Tuning an antibody Fv against a CHY-type domain

The surface this antibody covers is made mostly of loops, with a short strand and a stretch of helix among them. It offers exposed backbone, several cysteines, some nonpolar side chains and charges of both signs. It belongs to a bacterial CHY-type domain-containing protein, and the binder is an Fv, the paired variable domains of a heavy chain and a light chain. Every structure and binding outcome here is computed by a predictive model, not measured.

The target sequence is: MEKVYGFLVDNQGRCQHYHTDLDIIANRCQICNKLYSCFKCHDENELHSFEGFDFNSNKLSVMCCVCGQEFSYKIYSELTNCPSCKSAFNPRCKLHKNIYTKATN

The starting Fv is: VH: EVQLVESGGGLVQPGGSLRLSCAASGFSISSYGIHWVRQAPGKGLEWVASIFLRGGAIYYADSVKGRFTISADTSKNTAYLQMNSLRAEDTAVYYCARDNKTYLGTWDYWGQGTLVTVSS VL: DIQMTQSPSSLSASVGDRVTITCRASQSIAILLAWYQQKPGKAPKLLIYSASRLQSGVPSRFSGSRSGTDFTLTISSLQPEDFATYYCQQNAKLPDTFGQGTKVEIK

Predicted structure:
């Protein structure tokens, strides 16, 4: 399972900023190529601001931290649960689409 | 070389119990999801239960909840389905399958199935 | 629960025919749809996963496609060994539901 960065409070991607039972997703920054538990963790630890990939990119930019399954953000945006381990996602995390992806060019 | 072999099927009266085994070879079940699917004679496929050994999660179809228990013994590389309070509608061939590790894949290997007949 | 509506229930075809089988999901499942082939007395065999990706060892005459919640399995030139029952399955959300099956028979 790929390393997740941030101020983690457990081994399933929950951090100081977001730690409900459903907060199990990490997002990849395009600049540093690291998976972070959230954009706040990223921006507090990096010298650059979080930059996501284009929404329509096929890059593996989201990971389920329960099982390590990765997907593109576009596939993630269509899911309520991890397709590999079936763990439920926090639906409110998708409200951060404009943070974790770029606008479509 | 990847194989799943079901066993433990047979004839049982309503209200009875059976324990099915799914013996795996060629891979370690500790890294996979193991799934039970049944098929009544002449009918389609119905998911029954899943165990995800990496996360420890277990899920059941509503039709079997409270009656069936899925488990695994990683030292024997075997998953089990304990079936209690059996009913006539549980009559089916029971298959076990594993999920694959291919990107967003699904169940790539299935056993040959074991027949469970529930009849008075 | 996500319902998978598979059509047709059966079809008759000749060797060499192009065969198309469809599944419709009752809600978005992304690309998380698989196609299986099952012959009498045998376990299902995975043909297609992730809507359009061919499983290793499956002939290239099999293909899959997606349009929204509509999914299609195509056999470009039916062979004698392809007479079987075909099932779709979604694996986006439990219960991992199957279509009711499509029996492909010799004409």
């Amino acid at each position: 399972m790929e390393k997740v960065y941030g101020f983690l409070v457990d081994n399933q991607g929950r951090c100081q900023h977001y730690h409900t039972d459903l907060d199990i997703i990490a997002n990849r920054c395009q600049i540093c190529n690291k998976l972070y538990s959230c954009f706040k963790c990223h921006d507090e630890n990096e010298l650059h601001s979080f930059e996501g990939f284009d929404f329509n990119s096929n890059k593996l930019s989201v990971m389920c931290c329960v099982c390590g399954q990765e997907f593109s953000y576009k596939i993630y945006s269509e899911l309520t649960n991890c397709p590999s381990c079936k763990s439920a996602f926090n639906p409110r995390c998708k409200l951060h689409k404009n943070i974790y992806t770029k606008a479509t060019n | 070389e990847v194989q799943l072999v079901e066993s433990g099927g047979g004839l049982v009266q309503p209200g009875g119990s059976l324990r099915l085994s799914c013996a795996a070879s060629g891979f370690s079940i500790s890294s996979y999801g193991i799934h039970w699917v049944r098929q009544a004679p002449g009918k389609g496929l119905e998911w029954v239960a899943s165990i995800f050994l990496r996360g420890g999660a277990i899920y059941y179809a509503d039709s079997v909840k409270g009656r069936f228990t899925i488990s695994a013994d990683t030292s024997k590389n075997t998953a089990y389905l304990q079936m209690n309070s059996l009913r006539a509608e549980d009559t089916a061939v029971y298959y076990c399958a594993r999920d694959n590790k291919t990107y967003l894949g699904t169940w790539d290997y299935w056993g040959q199935g074991t027949l469970v007949t529930v009849s008075s | 629960d996500i319902q998978m509506t598979q059509s047709p229930s059966s079809l008759s075809a000749s060797v060499g025919d192009r065969v198309t089988i469809t599944c419709r999901a009752s809600q978005s499942i992304a690309i998380l749809l698989a196609w299986y082939q099952q012959k009498p007395g045998k376990a299902p065999k995975l043909l297609i996963y992730s809507a359009s990706r061919l499983q290793s060892g499956v002939p290239s005459r099999f293909s899959g496609s997606r349009s929204g919640t509509d999914f299609t399995l195509t056999i470009s030139s039916l062979q004698p060994e392809d007479f079987a029952t075909y099932y779709c399955q979604q694996n986006a959300k439990l219960p991992d539901t199957f279509g009711q099956g499509t029996k492909v028979e010799i004409k």

Numbering runs sequentially along each chain and follows no antibody scheme. At the start, heavy-chain Y103 and L104 in CDR-H3 lie against target L60, Q69 and I75, while CDR-H2 reaches target C67 and the stretch from S84 to K86. The light chain covers target I75, E78, L79 and P83, and its CDR-L3 also meets target K86. Each variant is made from the parent, meaning the best design so far, and is compared with it.

The first variant changes heavy-chain Y to L at position 103 and light-chain N to L at position 91. Predicted affinity for the target is about unchanged. The tyrosine rests against target L60, and the shorter leucine finds no lasting partner. Light-chain position 91 keeps its hydrogen bond to target K86, which makes sense because the bond comes from the binder's backbone and does not need the asparagine side chain. The parent stays.

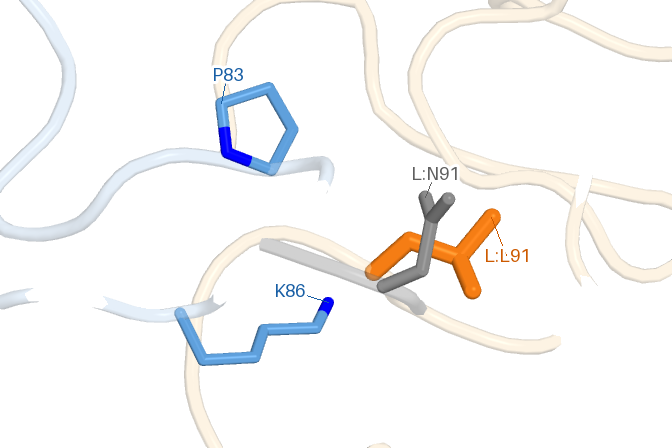
Light-chain N to L at position 91 near target P83 and K86, with the old side chain gray, the new one orange and target residues blue. The close-ups each come from a single predicted structure, whose polar contacts are dashed; only those that persist from model to model count as bonds in the text.

With heavy-chain L to G at position 104 and light-chain L to Q at position 94, the variant is predicted to perform far worse than the parent. The model cannot place it on the target with confidence. In the parent, heavy-chain L104 lies against target Q69 and I75, and light-chain L94 against target K86. Glycine removes a side chain entirely and glutamine makes the other polar, so lost nonpolar contact is a likely cause, though the two effects cannot be separated. Neither mutation is kept.

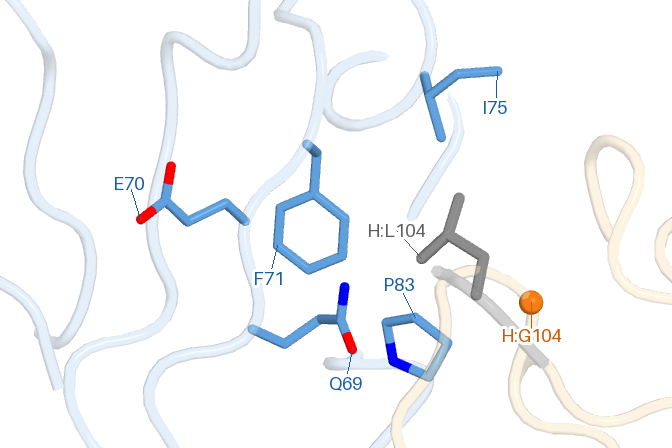
Heavy-chain L to G at position 104, with target Q69, F71, I75 and P83.

Next come heavy-chain G to P at position 105 and light-chain K to L at position 93. This variant is expected to bind more tightly than the parent. The glycine has no regular partner, whereas the proline ring settles against target P83 and may also stiffen CDR-H3. The leucine lies against target N81, where the lysine only grazes T80 and N81. The surroundings shift too: the backbone of heavy-chain Y103 bonds to target Q69, and light-chain A30 reaches target L79. Heavy-chain F52 eases off target S84 and C85, and heavy-chain L104 leaves Q69. Both mutations pass into the new parent.

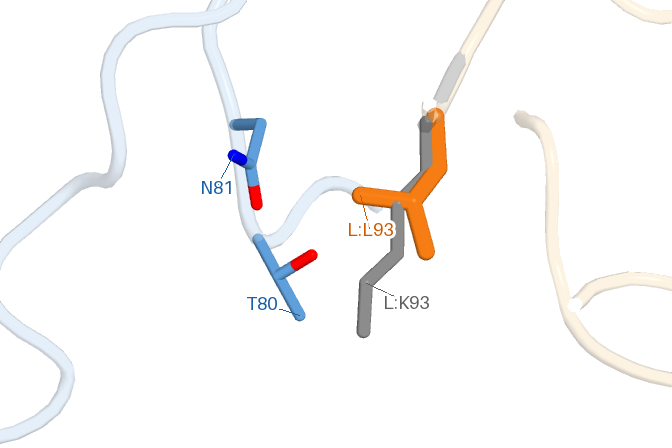
Light-chain K to L at position 93, with target T80 and N81.

Heavy-chain A to F at position 57, together with light-chain L to V at position 32 and L to K at position 93, is predicted to enhance affinity. Where the alanine makes no lasting contact, the phenylalanine reaches target V66 and C85, a nonpolar patch that suits an aromatic ring. The smaller valine keeps target P83 but gives up L79. The restored lysine lies against target N81 just as the leucine does, so that contact does not require leucine. Heavy-chain L104 gains target F71, and light-chain S28 loses a hydrogen bond to target E78. The new ring is an appealing explanation, but it is not tested alone. All three mutations are carried forward.

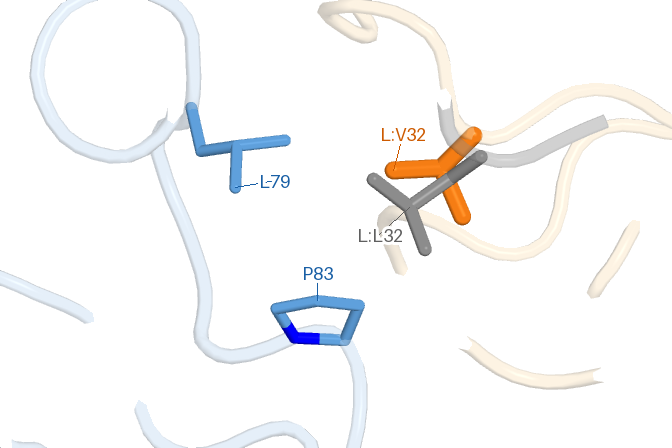
Light-chain L to V at position 32, with target L79 and P83.

With heavy-chain F to I at position 52 and G to S at position 56, the modelled binder holds the target more firmly. The contacts do not explain why. Both residues at position 52 merely brush target S84, neither residue at position 56 engages the target, and heavy-chain K101 stops resting against S84. An effect on the shape of CDR-H2 is possible. This variant becomes the parent.

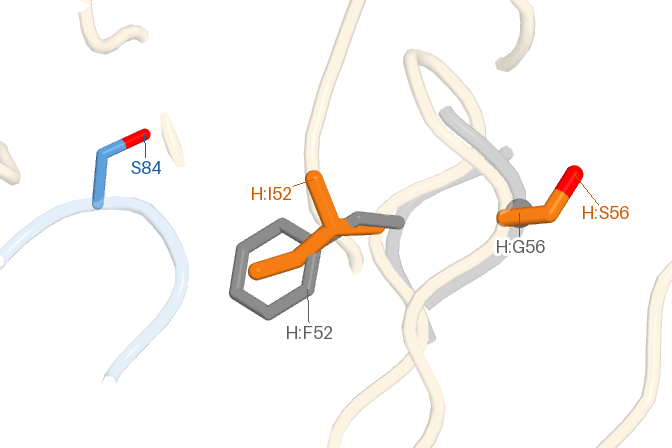
Heavy-chain F to I at position 52 and G to S at position 56, with target S84.

Changing heavy-chain I to N at position 52, heavy-chain L to E at position 104 and light-chain Q to N at position 27 strongly disfavors predicted binding. The two asparagines give up only faint contacts, with target S84 and T80 respectively. The larger change is at heavy-chain position 104, where leucine lies against target F71 and glutamate only skims Q69. A carboxylate is costly to strip of water beside a nonpolar ring. Together with the earlier glycine variant, this suggests that the position needs a hydrophobic side chain, although both variants carry other mutations. The parent is retained.

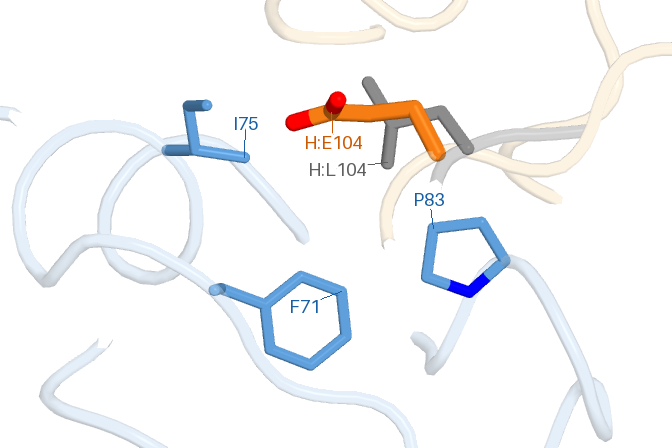
Heavy-chain L to E at position 104, with target F71, I75 and P83.

After light-chain S to A at position 28 and N to S at position 91, predicted affinity is essentially the same. In the current parent, light-chain S28 forms a hydrogen bond to the backbone of target E78. Alanine has no hydroxyl and makes only glancing contact, so that bond appears dispensable. Position 91 again keeps its backbone bond to target K86 with a different side chain. Neither mutation is adopted.

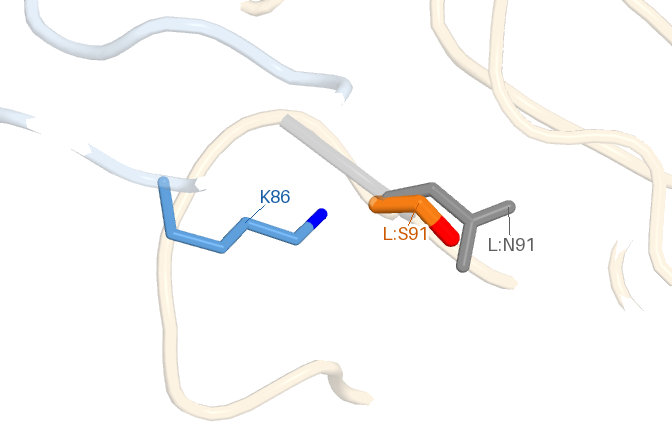
Light-chain N to S at position 91, with target K86.

The variant with heavy-chain L to A at position 53 and light-chain N to L at position 91 is predicted to perform better than the parent. Heavy-chain position 53 has no lasting target contact in either form, and light-chain position 91 makes the same backbone bond to target K86, so the contacts leave the gain unexplained. The same light-chain leucine appears earlier in a neutral variant, but with a different partner mutation and a different parent, so neither mutation can claim the credit. Both enter the parent.

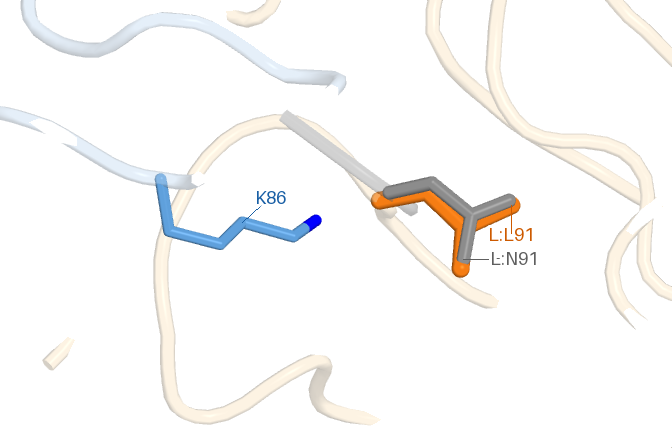
Light-chain N to L at position 91, with target K86.

With heavy-chain Y to D at position 59 and light-chain V to S at position 32, the variant is expected to bind far less tightly. No reliable bound arrangement emerges. In the parent, heavy-chain Y59 lies along target C85 and K86 and forms a hydrogen bond to the C85 backbone, while light-chain V32 touches target P83. Aspartate might look attractive near a lysine, but it lacks the reach and broad face of tyrosine, and serine offers proline little nonpolar surface. Either loss could account for the result, and the parent stays.

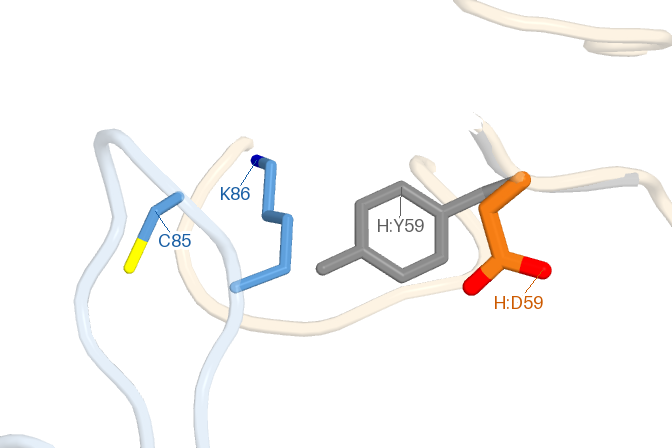
Heavy-chain Y to D at position 59, laid onto the parent's pose, with target C85 and K86.

Heavy-chain K to F at position 101 and P to A at position 105 are together predicted to reduce affinity sharply. The parent's K101 forms a hydrogen bond to the backbone of target S84. Phenylalanine can lean on S84, but its side chain cannot make that bond. Alanine loses the proline's contact with target P83 and probably loosens the loop. Heavy-chain L104 regains target Q69, while heavy-chain F57 loses target C67. The result fits a useful role for the proline without isolating it. Both mutations are dropped.

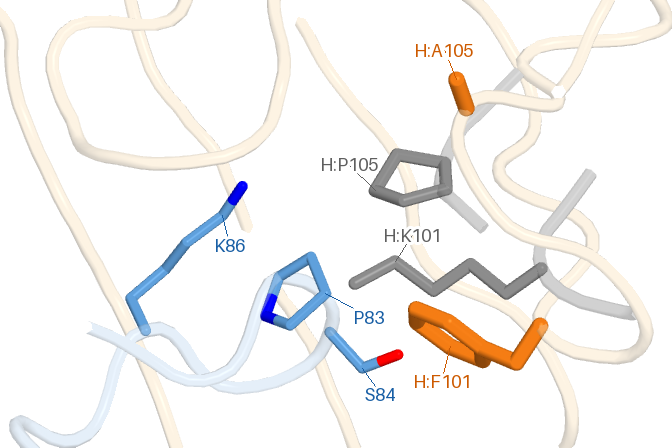
Heavy-chain K to F at position 101 and P to A at position 105, with target P83, S84 and K86.

With light-chain I to K at position 29 and K to S at position 93, the modelled binder holds the target much less firmly. Its position on the target becomes uncertain. Light-chain I29 only grazes target E78 and L79, but this residue commonly points inward to support CDR-L1, so a charge there may disturb the loop. Serine may also be too short to replace light-chain K93 against target N81. The parent is unchanged.

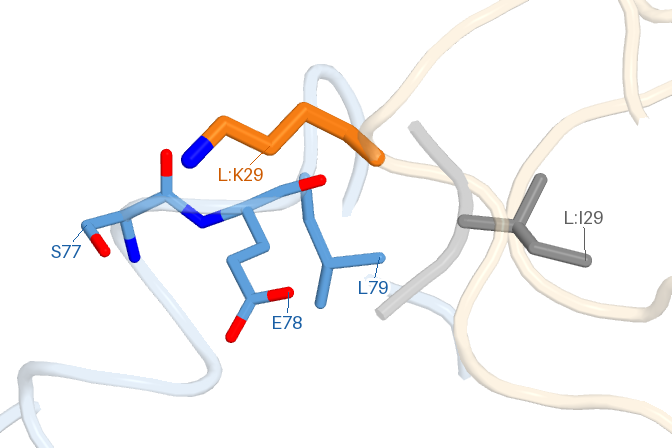
Light-chain I to K at position 29, laid onto the parent's pose, with target S77, E78 and L79.

Light-chain I to M at position 29 with A to Y at position 30 strongly disfavors predicted binding. The methionine just brushes target L79. The alanine fits against target E78 and L79, whereas the tyrosine spreads over K74, I75 and E78. That looks like extra contact, but other things give way: light-chain R66 loses its salt bridge to target E78, light-chain V32 moves from target P83 to L79, and heavy-chain L104 leaves target F71. The bulky ring seems to push the interface out of register. The variant is set aside.

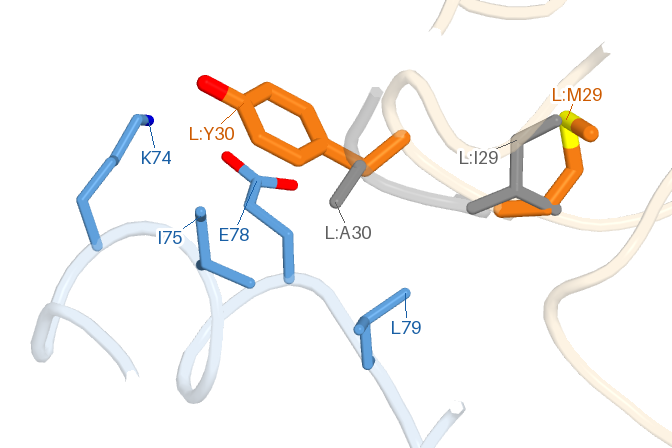
Light-chain A to Y at position 30 and I to M at position 29, with target K74, I75, E78 and L79.

After light-chain S to R at position 28 and A to I at position 30, predicted affinity is greatly reduced. The model finds no convincing way to dock this variant. The arginine replaces a serine that bonds to the backbone of target E78, but the earlier alanine variant suggests that losing this bond is tolerable. Crowding is more likely, from the long arginine or from a branched isoleucine where alanine fits against target E78 and L79. The parent stays.

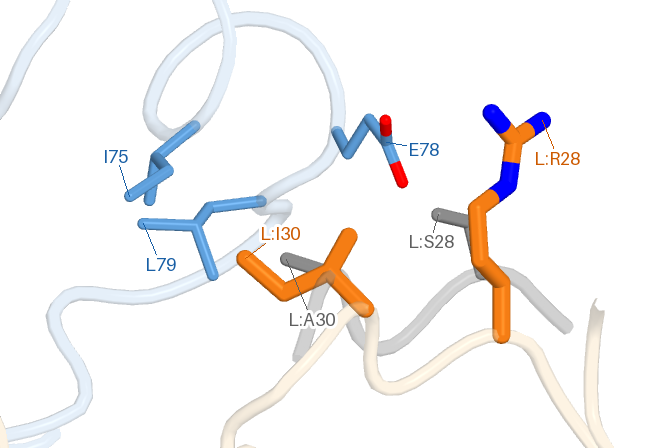
Light-chain A to I at position 30 and S to R at position 28, with target I75, E78 and L79.

The variant with heavy-chain Y to I at position 103 and light-chain D to Q at position 96 is predicted to perform worse than the parent. The tyrosine spans target L60 and I75. The isoleucine keeps L60 and makes a backbone bond to target Q69, while heavy-chain L104 picks up target I75 and P83. The glutamine still touches target K86 but, being neutral, cannot keep the aspartate's salt bridge. Since an earlier variant tolerates leucine at position 103, the lost charge pair is the more plausible cause. Neither mutation is kept.

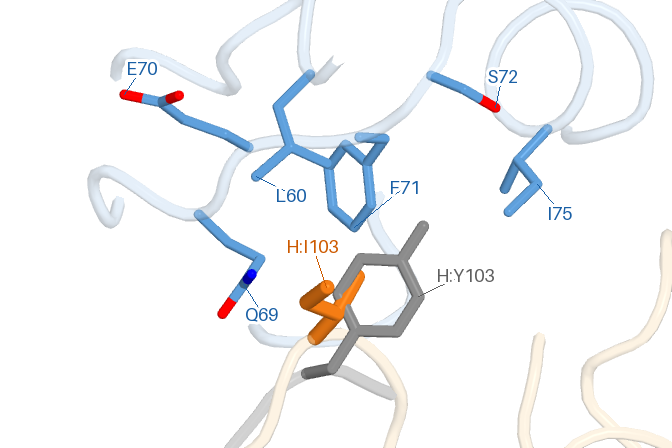
Heavy-chain Y to I at position 103, with target L60, Q69, F71 and I75.

With heavy-chain F to Y at position 57 and light-chain D to S at position 96, the variant is expected to bind far less tightly than the parent. The tyrosine keeps target V66 and C85 but loses C67, and the serine has no lasting contact in place of the salt bridge to target K86. Heavy-chain K101 also loses its bond to the target S84 backbone, although light-chain S28 settles against target E78. Both variants that remove the charge at position 96 fare worse, which points to the salt bridge, though the added hydroxyl may contribute here. The parent is retained.

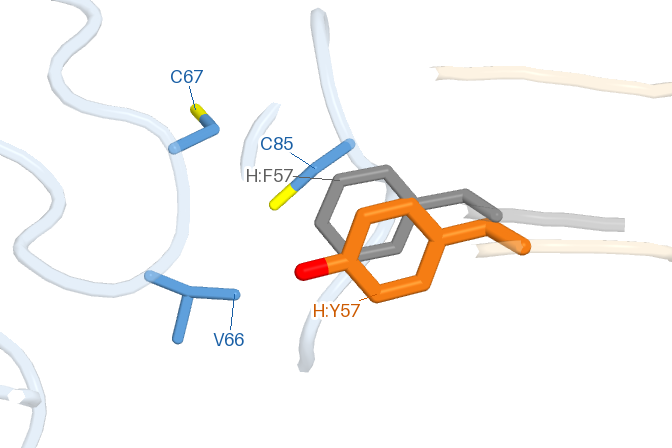
Heavy-chain F to Y at position 57, with target V66, C67 and C85.

That parent is the best design overall. It is predicted to bind far better than the starting Fv, and its interface is modelled with confidence. Its heavy chain carries F to I at position 52, L to A at 53, G to S at 56, A to F at 57 and G to P at 105. Its light chain carries L to V at position 32 and N to L at 91.

Its sequence is: VH: EVQLVESGGGLVQPGGSLRLSCAASGFSISSYGIHWVRQAPGKGLEWVASIIARGSFIYYADSVKGRFTISADTSKNTAYLQMNSLRAEDTAVYYCARDNKTYLPTWDYWGQGTLVTVSS VL: DIQMTQSPSSLSASVGDRVTITCRASQSIAIVLAWYQQKPGKAPKLLIYSASRLQSGVPSRFSGSRSGTDFTLTISSLQPEDFATYYCQQLAKLPDTFGQGTKVEIK

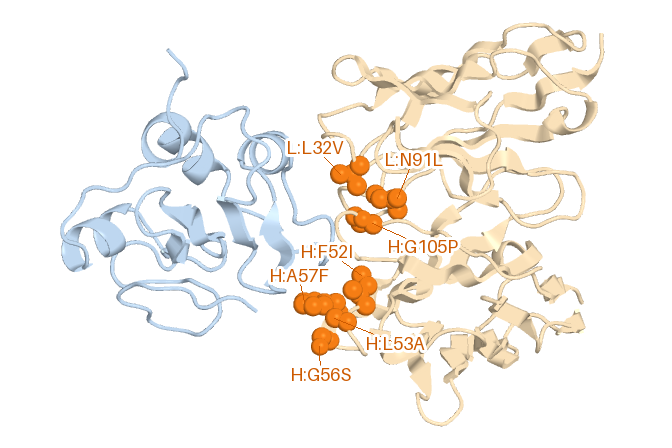
The whole final complex, with the target pale blue, the binder pale orange and the side chains that differ from the start as orange spheres.

Because the mutations come in groups, the lessons for single positions are inferences. The predictions favor nonpolar cover across the target: heavy-chain F57 on V66, C67 and C85, heavy-chain Y103 on L60 and I75, heavy-chain L104 on F71, and both heavy-chain P105 and light-chain V32 on P83. They favor surrounding target K86 with an aromatic heavy-chain Y59, a hydrophobic light-chain L94 and a negatively charged light-chain D96. Heavy-chain K101 supplies a hydrogen bond to the target S84 backbone, and a long side chain at light-chain position 93 reaches target N81. Light-chain position 91 works through its backbone and accepts several side chains.

Near target E78 and L79, the predictions favor a compact CDR-L1, with small residues at light-chain positions 28 and 30, isoleucine kept at 29 and I31 against target I75, leaving light-chain R66 free to pair with E78. The things to avoid are added bulk in that loop, glycine or polar residues in place of the hydrophobic contacts, and loss of the negative charge facing target K86.